A lysine in the binding site of adenosylcobinamide kinase, from a Nitrospinota bacterium, formed a salt bridge with a glutamate of the starting design, a 78-residue minibinder. The binder's fourth helix supplied that glutamate and most of the other contacts, with its first helix adding several more. All structures here, and every gain, loss or tie, were estimated by computation rather than measured.

Target sequence: MKGAKILVTGGVKSGKSDYALERGARVDGEKIFLATAQARDEEMKARIENHRKERPAEWRTLEEPFKVADALNRRKTGVFIIDCLTIWTSNHLEVSDDDVFQSQSLLLAEAVGNFGGTAILVTNEVGLGIIPADAASRKYGRWLGSLNRQIAAVCDEVVLMVAGQPVFIKRGI

Starting design: MSKLKQFSQVLSGFKSYLEKKSDEGLEELAAMDLESFIKLMQSDPQFSKFGFSRSNYFILYLVFEEKVESEIFFRRSQ

The two are predicted to dock like this:
């Protein structure tokens, strides 16, 4: 039986990452926190490696600004927190066009759906406000909104965080 | 310069900006609301040279705050 696929969405400061950590902690297995923020420079990487040797963390942190689907596809099981789709989408703004982003979004959704373990993905809610006037803001909103729908479609659960409280939009069987 | 290129320059600058912050500095950034973020962006020479609308700042704010939280978590897990 495949592990749960959970999309956690909400606004800034809604408690999304804390909820993702709480849900991931309940599941047995290797725990991987996949950060989509861009990779650090070499000096910072060396400092981080020294700290890791001194105090091993429960969650293994991987930095993957782009190849999240590859990271999921390389493993058969485990617990991933993917934090976050908001940053992942912003990483693509500079380097992708609509076709590339759509292809990458489909590959990510397929990898999430096919992953044998548990995957918890963090994102921001968009599209509840006024449509921005400028094309760049609309492009970002369109990209993130489309991605959120694609990921939600392959998830067993969709959780909207409001003031630290989960609202269950979609529940598993 | 197109708005997308302006976003890209600002977004790429966030990495080095956050890496230089103390743990206390990151906590302060994580607590900012949108208005405080706009003031921060307008006050910093690296970020202040673009004529962003409020919609632009909101998108940058979403990404900025997620990157702040990501950095905080990363440092705690080390």
């Amino acid at each position: 039986m495949k592990g749960a696929k959970i999309l956690v969405t909400g606004g800034v400061k809604s408690g999304k990452s804390d909820y993702a950590l709480e849900r991931g902690a309940r599941v047995d297995g290797e725990k991987i926190f996949l950060a989509t923020a861009q990779a650090r420079d070499e000096e910072m990487k060396a400092r981080i490696e020294n700290h890791r040797k001194e105090r091993p963390a429960e969650w293994r942190t991987l930095e993957e600004p782009f190849k999240v689907a590859d990271a999921l596809n390389r493993r058969k099981t485990g617990v991933f927190i993917i934090d976050c789709l908001t940053i992942w989408t912003s990483n693509h703004l500079e380097v992708s066009d609509d076709d590339v982003f759509q292809s990458q979004s489909l590959l990510l959704a397929e990898a999430v759906g096919n992953f044998g373990g548990t995957a918890i993905l963090v994102t921001n809610e968009v599209g509840l406000g006024i449509i921005p006037a400028d094309a760049a803001s609309r492009k970002y909103g369109r990209w993130l909104g489309s991605l959120n729908r694609q990921i939600a479609a392959v998830c067993d659960e969709v959780v909207l965080m409001v003031a630290g409280q989960p609202v269950f939009i979609k529940r598993g069987i | 310069m197109s708005k997308l290129k302006q976003f890209s320059q600002v977004l790429s600058g966030f990495k080095s900006y956050l890496e230089k912050k103390s743990d206390e500095g990151l906590e302060e950034l994580a607590a900012m609301d949108l208005e405080s973020f706009i003031k921060l962006m307008q006050s910093d020479p690296q970020f202040s040279k673009f004529g962003f609308s409020r919609s632009n700042y909101f998108i940058l704010y979403l990404v900025f705050e997620e990157k702040v939280e990501s950095e905080i978590f990363f440092r705690r897990s080390q």

Each variant mutated the binder and was compared with its parent, the working design, meaning the best one up to that point.

## Variant 1: V63Y/F74E

V63Y/F74E underperformed the starting design by a wide margin in silico. In the binder's fourth helix, Val63 had rested against target Ser90, and Phe74 against target Arg40, Ile48, Thr61 and Glu63. The variant could not be placed reliably. Tyrosine may have been too bulky, or the new glutamate repelled by target Glu63.

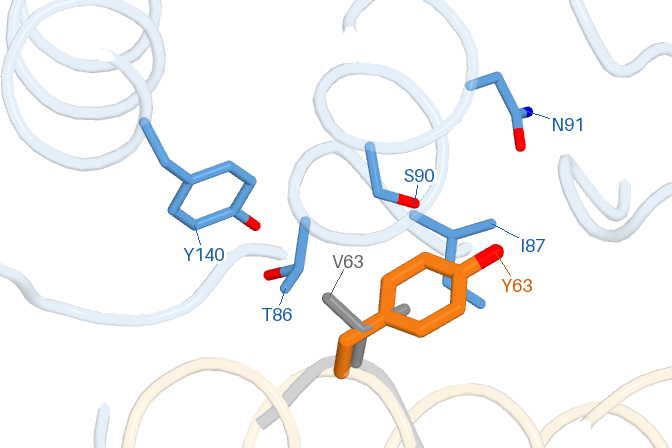
V63Y overlaid on the earlier pose, with the old side chain gray, the new one orange, and target residues including Ser90 and Tyr140 blue. Each close-up shows one of several predicted models, with close polar atoms joined by dashes; the text goes by what most predictions agree on, which may be fewer bonds.

## Variant 2: S55K/V63I

S55K/V63I also heavily underperformed in silico. Binder Ser55 had touched target Pro132, and binder Val63 target Ser90, but no dependable binding mode remained. Both fourth-helix mutations added bulk, so crowding at either position was plausible.

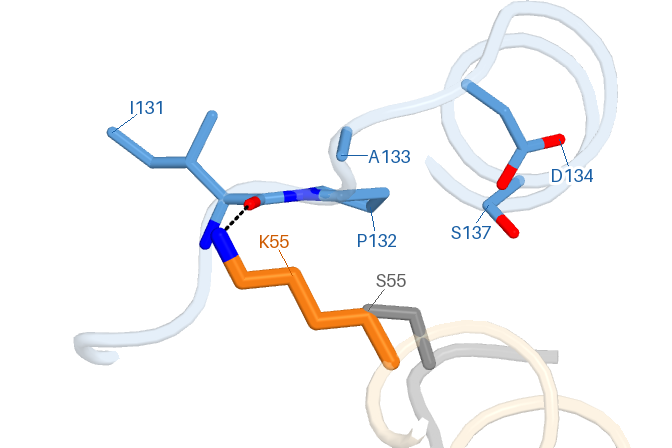
S55K beside target Pro132, Asp134 and Ser137.

## Variant 3: F7M/F74H

With F7M/F74H, the binder underperformed in silico. Its first-helix Phe7 had only grazed target Leu93, Ala136 and Ser137, while histidine put a more polar ring where binder Phe74 had met target Ile48 and its neighbors. The resulting pose was too uncertain to assign a cause.

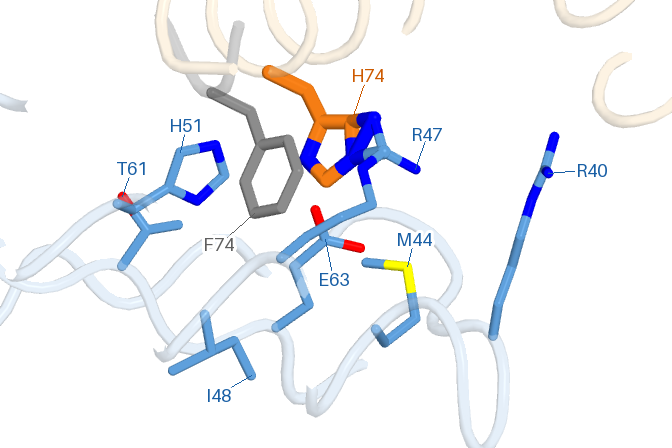
F74H among target Arg40, Ile48, Thr61 and Glu63.

## Variant 4: F74I/S77N

F74I/S77N outperformed the start in silico and became the working design. Of the old ring's partners, binder Ile74 kept only target Thr61. Binder Ser77 had hydrogen-bonded to that threonine, whereas Asn77 merely brushed target Ala57. These sparser contacts did not explain the gain.

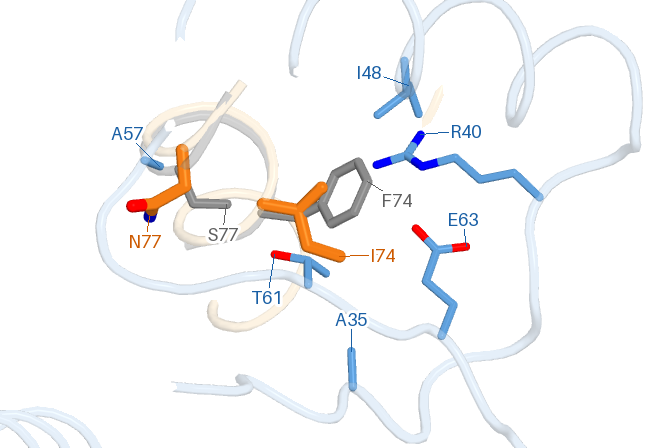
F74I/S77N near target Ala57, Thr61 and Glu63.

## Variant 5: K15Q/M32R

K15Q/M32R performed on par with the working design in silico and was not kept. Binder position 15, in the first helix, shifted from target Arg40 to Gln38. The binder's loop residue 32 still hydrogen-bonded to target Lys13 through its own backbone, a bond that needs no particular side chain.

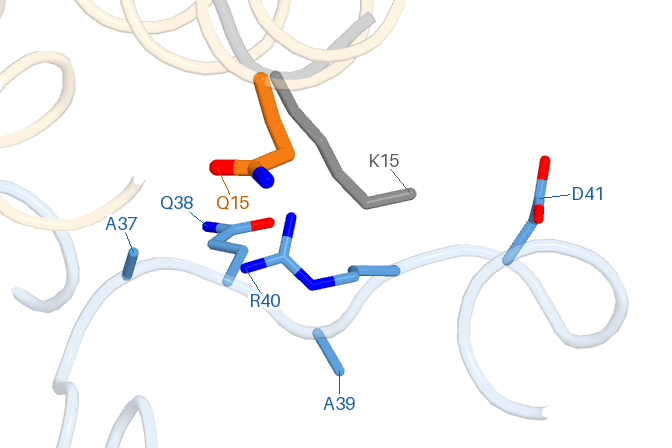
K15Q beside target Gln38 and Arg40.

## Variant 6: N56A/K67R

In silico, N56A/K67R outperformed the working design by a large margin, and both fourth-helix mutations were carried forward. Binder Arg67 preserved the lysine's packing against target Ile87 and added a hydrogen bond to target Asn91, as suits a longer side chain rich in donors.

Binder Ala56 gave up the asparagine's hydrogen bonds to target Asp134 and Ser137. However, binder Ser53 now bonded to that aspartate and binder Ser55 to the backbone of target Ala133, suggesting that a smaller residue let its neighbors settle. Elsewhere, binder Phe7 gained packing with target Leu93, while binder Lys3, Lys15 and Phe73 lost contacts. Neither mutation could be credited alone.

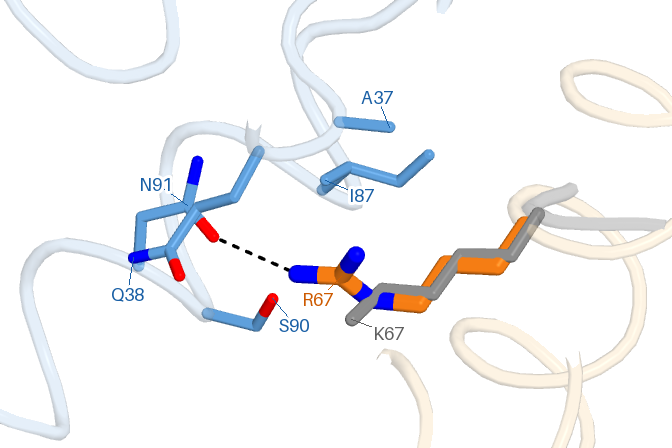
K67R beside target Ile87 and Asn91.

## Variant 7: F58L/Y61F

The fourth-helix pair F58L/Y61F underperformed in silico. Binder Leu58 still lay against target Ile130, but Phe61 in the binder lost both the tyrosine's hydrogen bond to target Lys13 and its packing with target Val12. The missing hydroxyl seemed the likelier cause, although it was not tested separately.

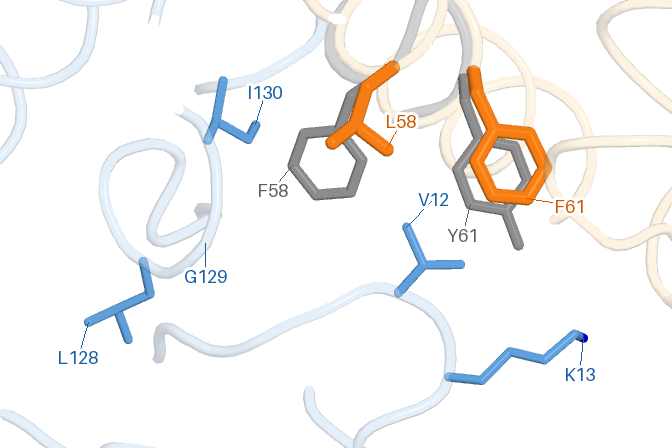
F58L/Y61F with target Val12, Lys13 and Ile130.

## Variant 8: S12K/F73I

S12K/F73I made little difference in silico and was set aside. Binder position 12, in the first helix, stayed at the fringe of target Glu94. In the fourth helix, Ile73 held on to target Phe33 but lost target Leu21, so an aliphatic side chain appeared tolerable. Binder Glu69 also approached the like-charged target Asp18.

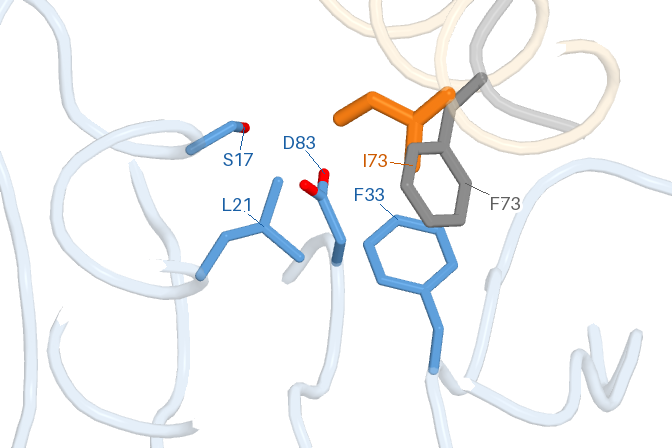
F73I near target Leu21 and Phe33.

## Variant 9: R67E/F73Q

R67E/F73Q underperformed the working design in silico. Binder Glu67 stayed against target Ile87 but lost the bond to target Asn91, consistent with removing arginine's donors. Binder Gln73 lost target Leu21 and set a polar side chain against target Phe33. Either change could have outweighed the new hydrogen bonds from binder Lys15 and Asn77.

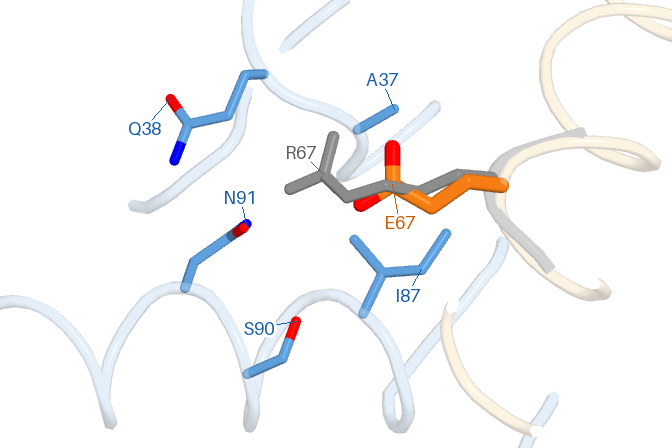
R67E beside target Ile87 and Asn91.

## Variant 10: E19I/F73Y

E19I/F73Y outperformed its parent in silico and replaced it as the working design. The binder's first-helix Glu19 had touched target Arg40, whereas Ile19 had no lasting partner. Binder Tyr73 retained target Phe33 and let go of target Leu21. Nothing in these contacts accounted for the improvement.

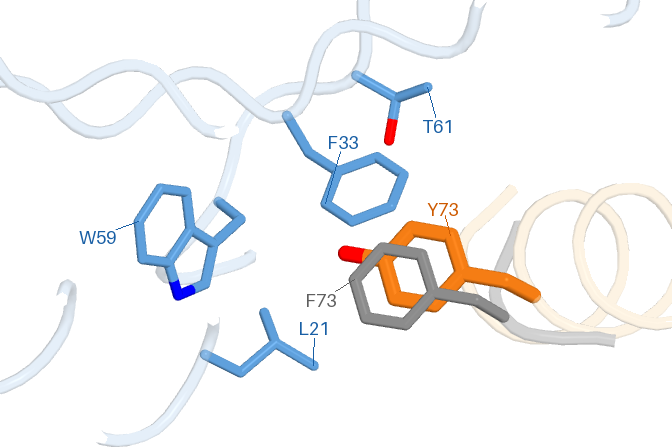
F73Y near target Leu21, Phe33 and Trp59.

## Variant 11: K3E/Y73F

K3E/Y73F roughly matched the working design in silico and was not adopted. The restored binder Phe73 reached target Leu21 and Trp59 as well as Phe33, while the previously unengaged binder position 3 put a negative charge near target Asp134. These effects may have cancelled, or the tyrosine's hydroxyl may have mattered little.

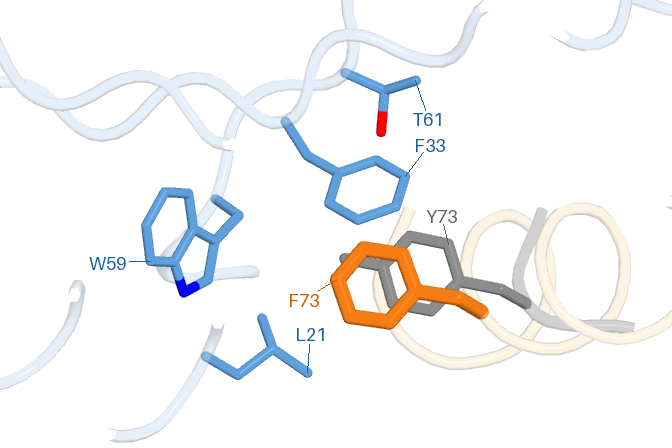
Y73F among target Leu21, Phe33 and Trp59.

## Variant 12: K3E/L62I

K3E/L62I was likewise neutral in silico and left behind. Binder Glu3 again sat near target Asp134. In the fourth helix, Ile62 kept the leucine's contacts with target Val12 and Val126 and added target Asn124, suggesting that this largely hydrophobic patch accepted either isomer.

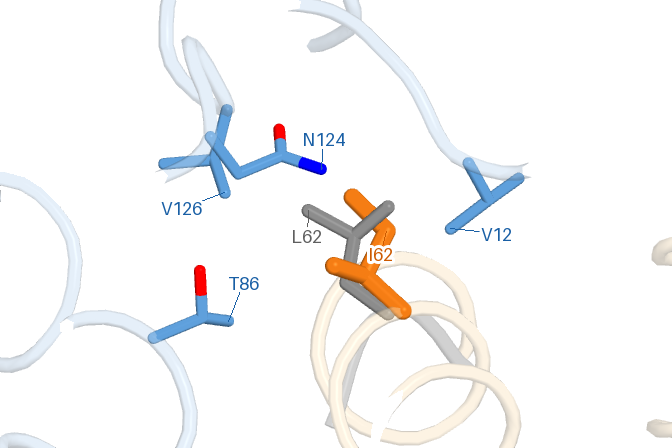
L62I against target Val12, Asn124 and Val126.

## Variant 13: S8Y/R75D

S8Y/R75D underperformed sharply in silico. The binder's first-helix Ser8 had skimmed target Leu93 and Glu94. Tyr8 packed against that leucine and hydrogen-bonded to target Lys139, which lost its contact with binder Leu4. Binder position 75 had no stable partner before or after. A disturbed first helix or the charge reversal in the fourth might have been responsible, but the contacts gave no clear answer.

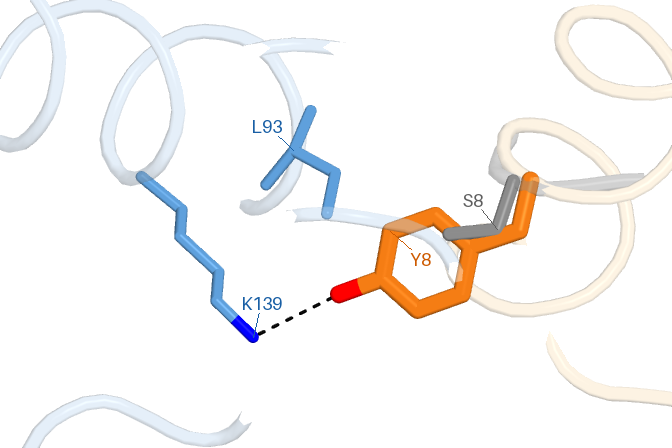
S8Y beside target Leu93 and Lys139.

## Variant 14: A31E/Y61W

A31E/Y61W came out about level in silico, so the working design stood. Binder Trp61 maintained packing with target Val12, but target Lys13 lost its hydrogen bonds to binder positions 61 and 32. New salt bridges to that lysine, from the binder's second-helix Glu31 and from its Glu69, may have compensated.

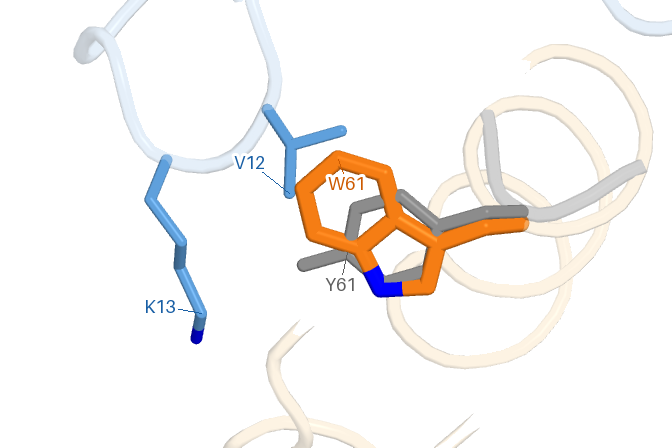
Y61W beside target Val12 and Lys13.

## Variant 15: A56N/E65Q

A56N/E65Q underperformed in silico. Binder Asn56 recovered its hydrogen bonds to target Asp134 and Ser137, while binder Ser53 and Ser55 lost theirs to the same stretch. This mirrored variant 6 and suggested that the asparagine competed with the serines. Binder Gln65 touched target Val12 as the glutamate had, though the lost charge could also have mattered.

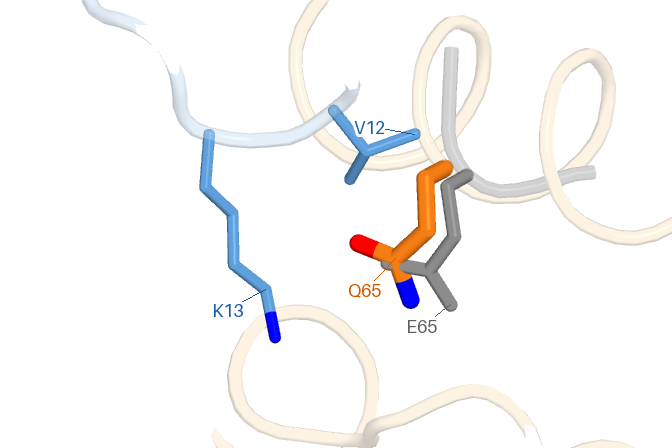
E65Q near target Val12 and Lys13.

## Variant 16: A56R/V63Y

Carrying A56R/V63Y, the binder greatly underperformed in silico. Its Ala56 had lain lightly beside target Asp134 and Ser137, and its Val63 against target Ser90 and Tyr140. No trustworthy pose emerged, perhaps because one or both sites lacked room for a much larger side chain.

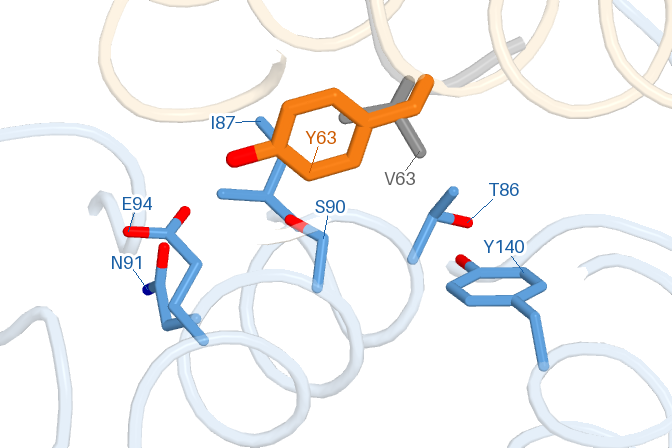
V63Y overlaid on the earlier pose, near target Ser90, Asn91 and Tyr140.

## Variant 17: S2T/S53T

S2T/S53T left performance essentially unchanged in silico and was not retained. Of these two binder loop positions, residue 2 remained unengaged. Thr53 preserved the hydrogen bond to target Asp134 and added packing there and with target Ala133, so either hydroxyl side chain seemed adequate.

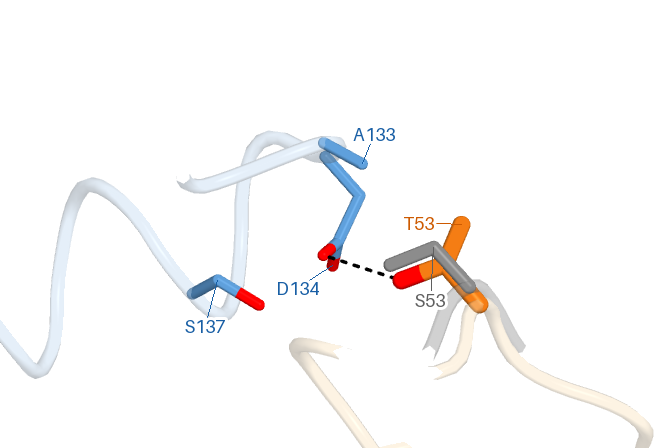
S53T beside target Ala133 and Asp134.

## Variant 18: V63Y/Y73I

V63Y/Y73I severely underperformed in silico. Binder Val63 had contacted target Ser90 and Tyr140, and binder Tyr73 target Phe33, but the variant had no reliable placement. Since Ile73 had been tolerated in variant 8, Tyr63 was the more probable cause.

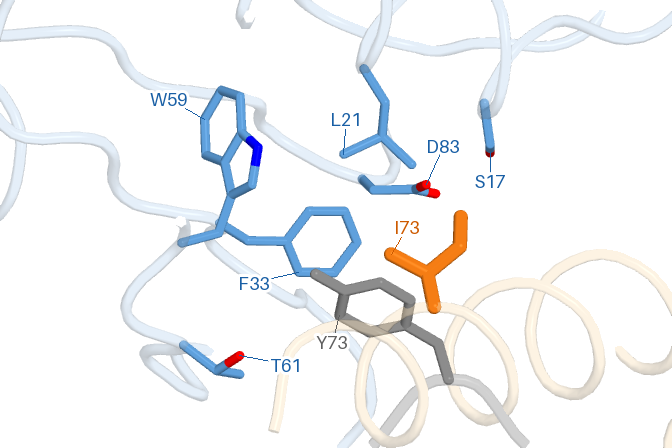
Y73I near target Leu21, Phe33 and Trp59.

## The final design and the target's preferences

The best design overall was variant 10, which carried E19I/N56A/K67R/F73Y/F74I/S77N. It far outperformed the start in silico, and its interface was predicted with confidence.

Final sequence: MSKLKQFSQVLSGFKSYLIKKSDEGLEELAAMDLESFIKLMQSDPQFSKFGFSRSAYFILYLVFEERVESEIYIRRNQ

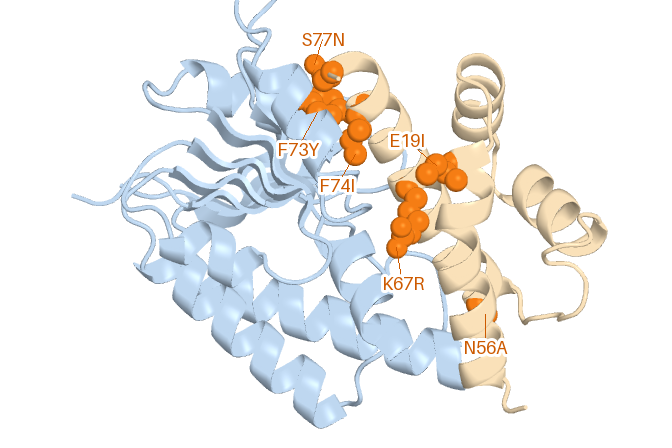
The final complex, with the target pale blue, the binder pale orange, and side chains that differ from the start as orange spheres.

The predictions favored an interface carried by the binder's fourth helix, with hydrophobic Phe58, Ile59, Leu62 and Val63 covering target Val12, Ser90, Val126, Ile130 and Tyr140. The binder's first-helix Leu4, Phe7 and Leu11 added packing around target Leu93 and Ala136. Binder Glu66 and Glu71 formed salt bridges with target Lys16 and Arg40, respectively, although neither was varied.

With the caveat that mutations always came in pairs, the models preferred arginine at binder position 67, reaching target Asn91, and alanine at binder position 56, leaving nearby hydroxyl side chains to bond with target Ala133, Asp134 and Ser137. Target Lys13 appeared to want a polar side-chain partner, such as binder Tyr61 or a glutamate. Binder position 73 accepted aromatic or aliphatic packing against target Phe33, and isoleucine served at binder position 74. The predictions argued most consistently against anything larger than valine at binder position 63, and more tentatively against enlarging position 56, making position 67 acidic, or combining S8Y with R75D.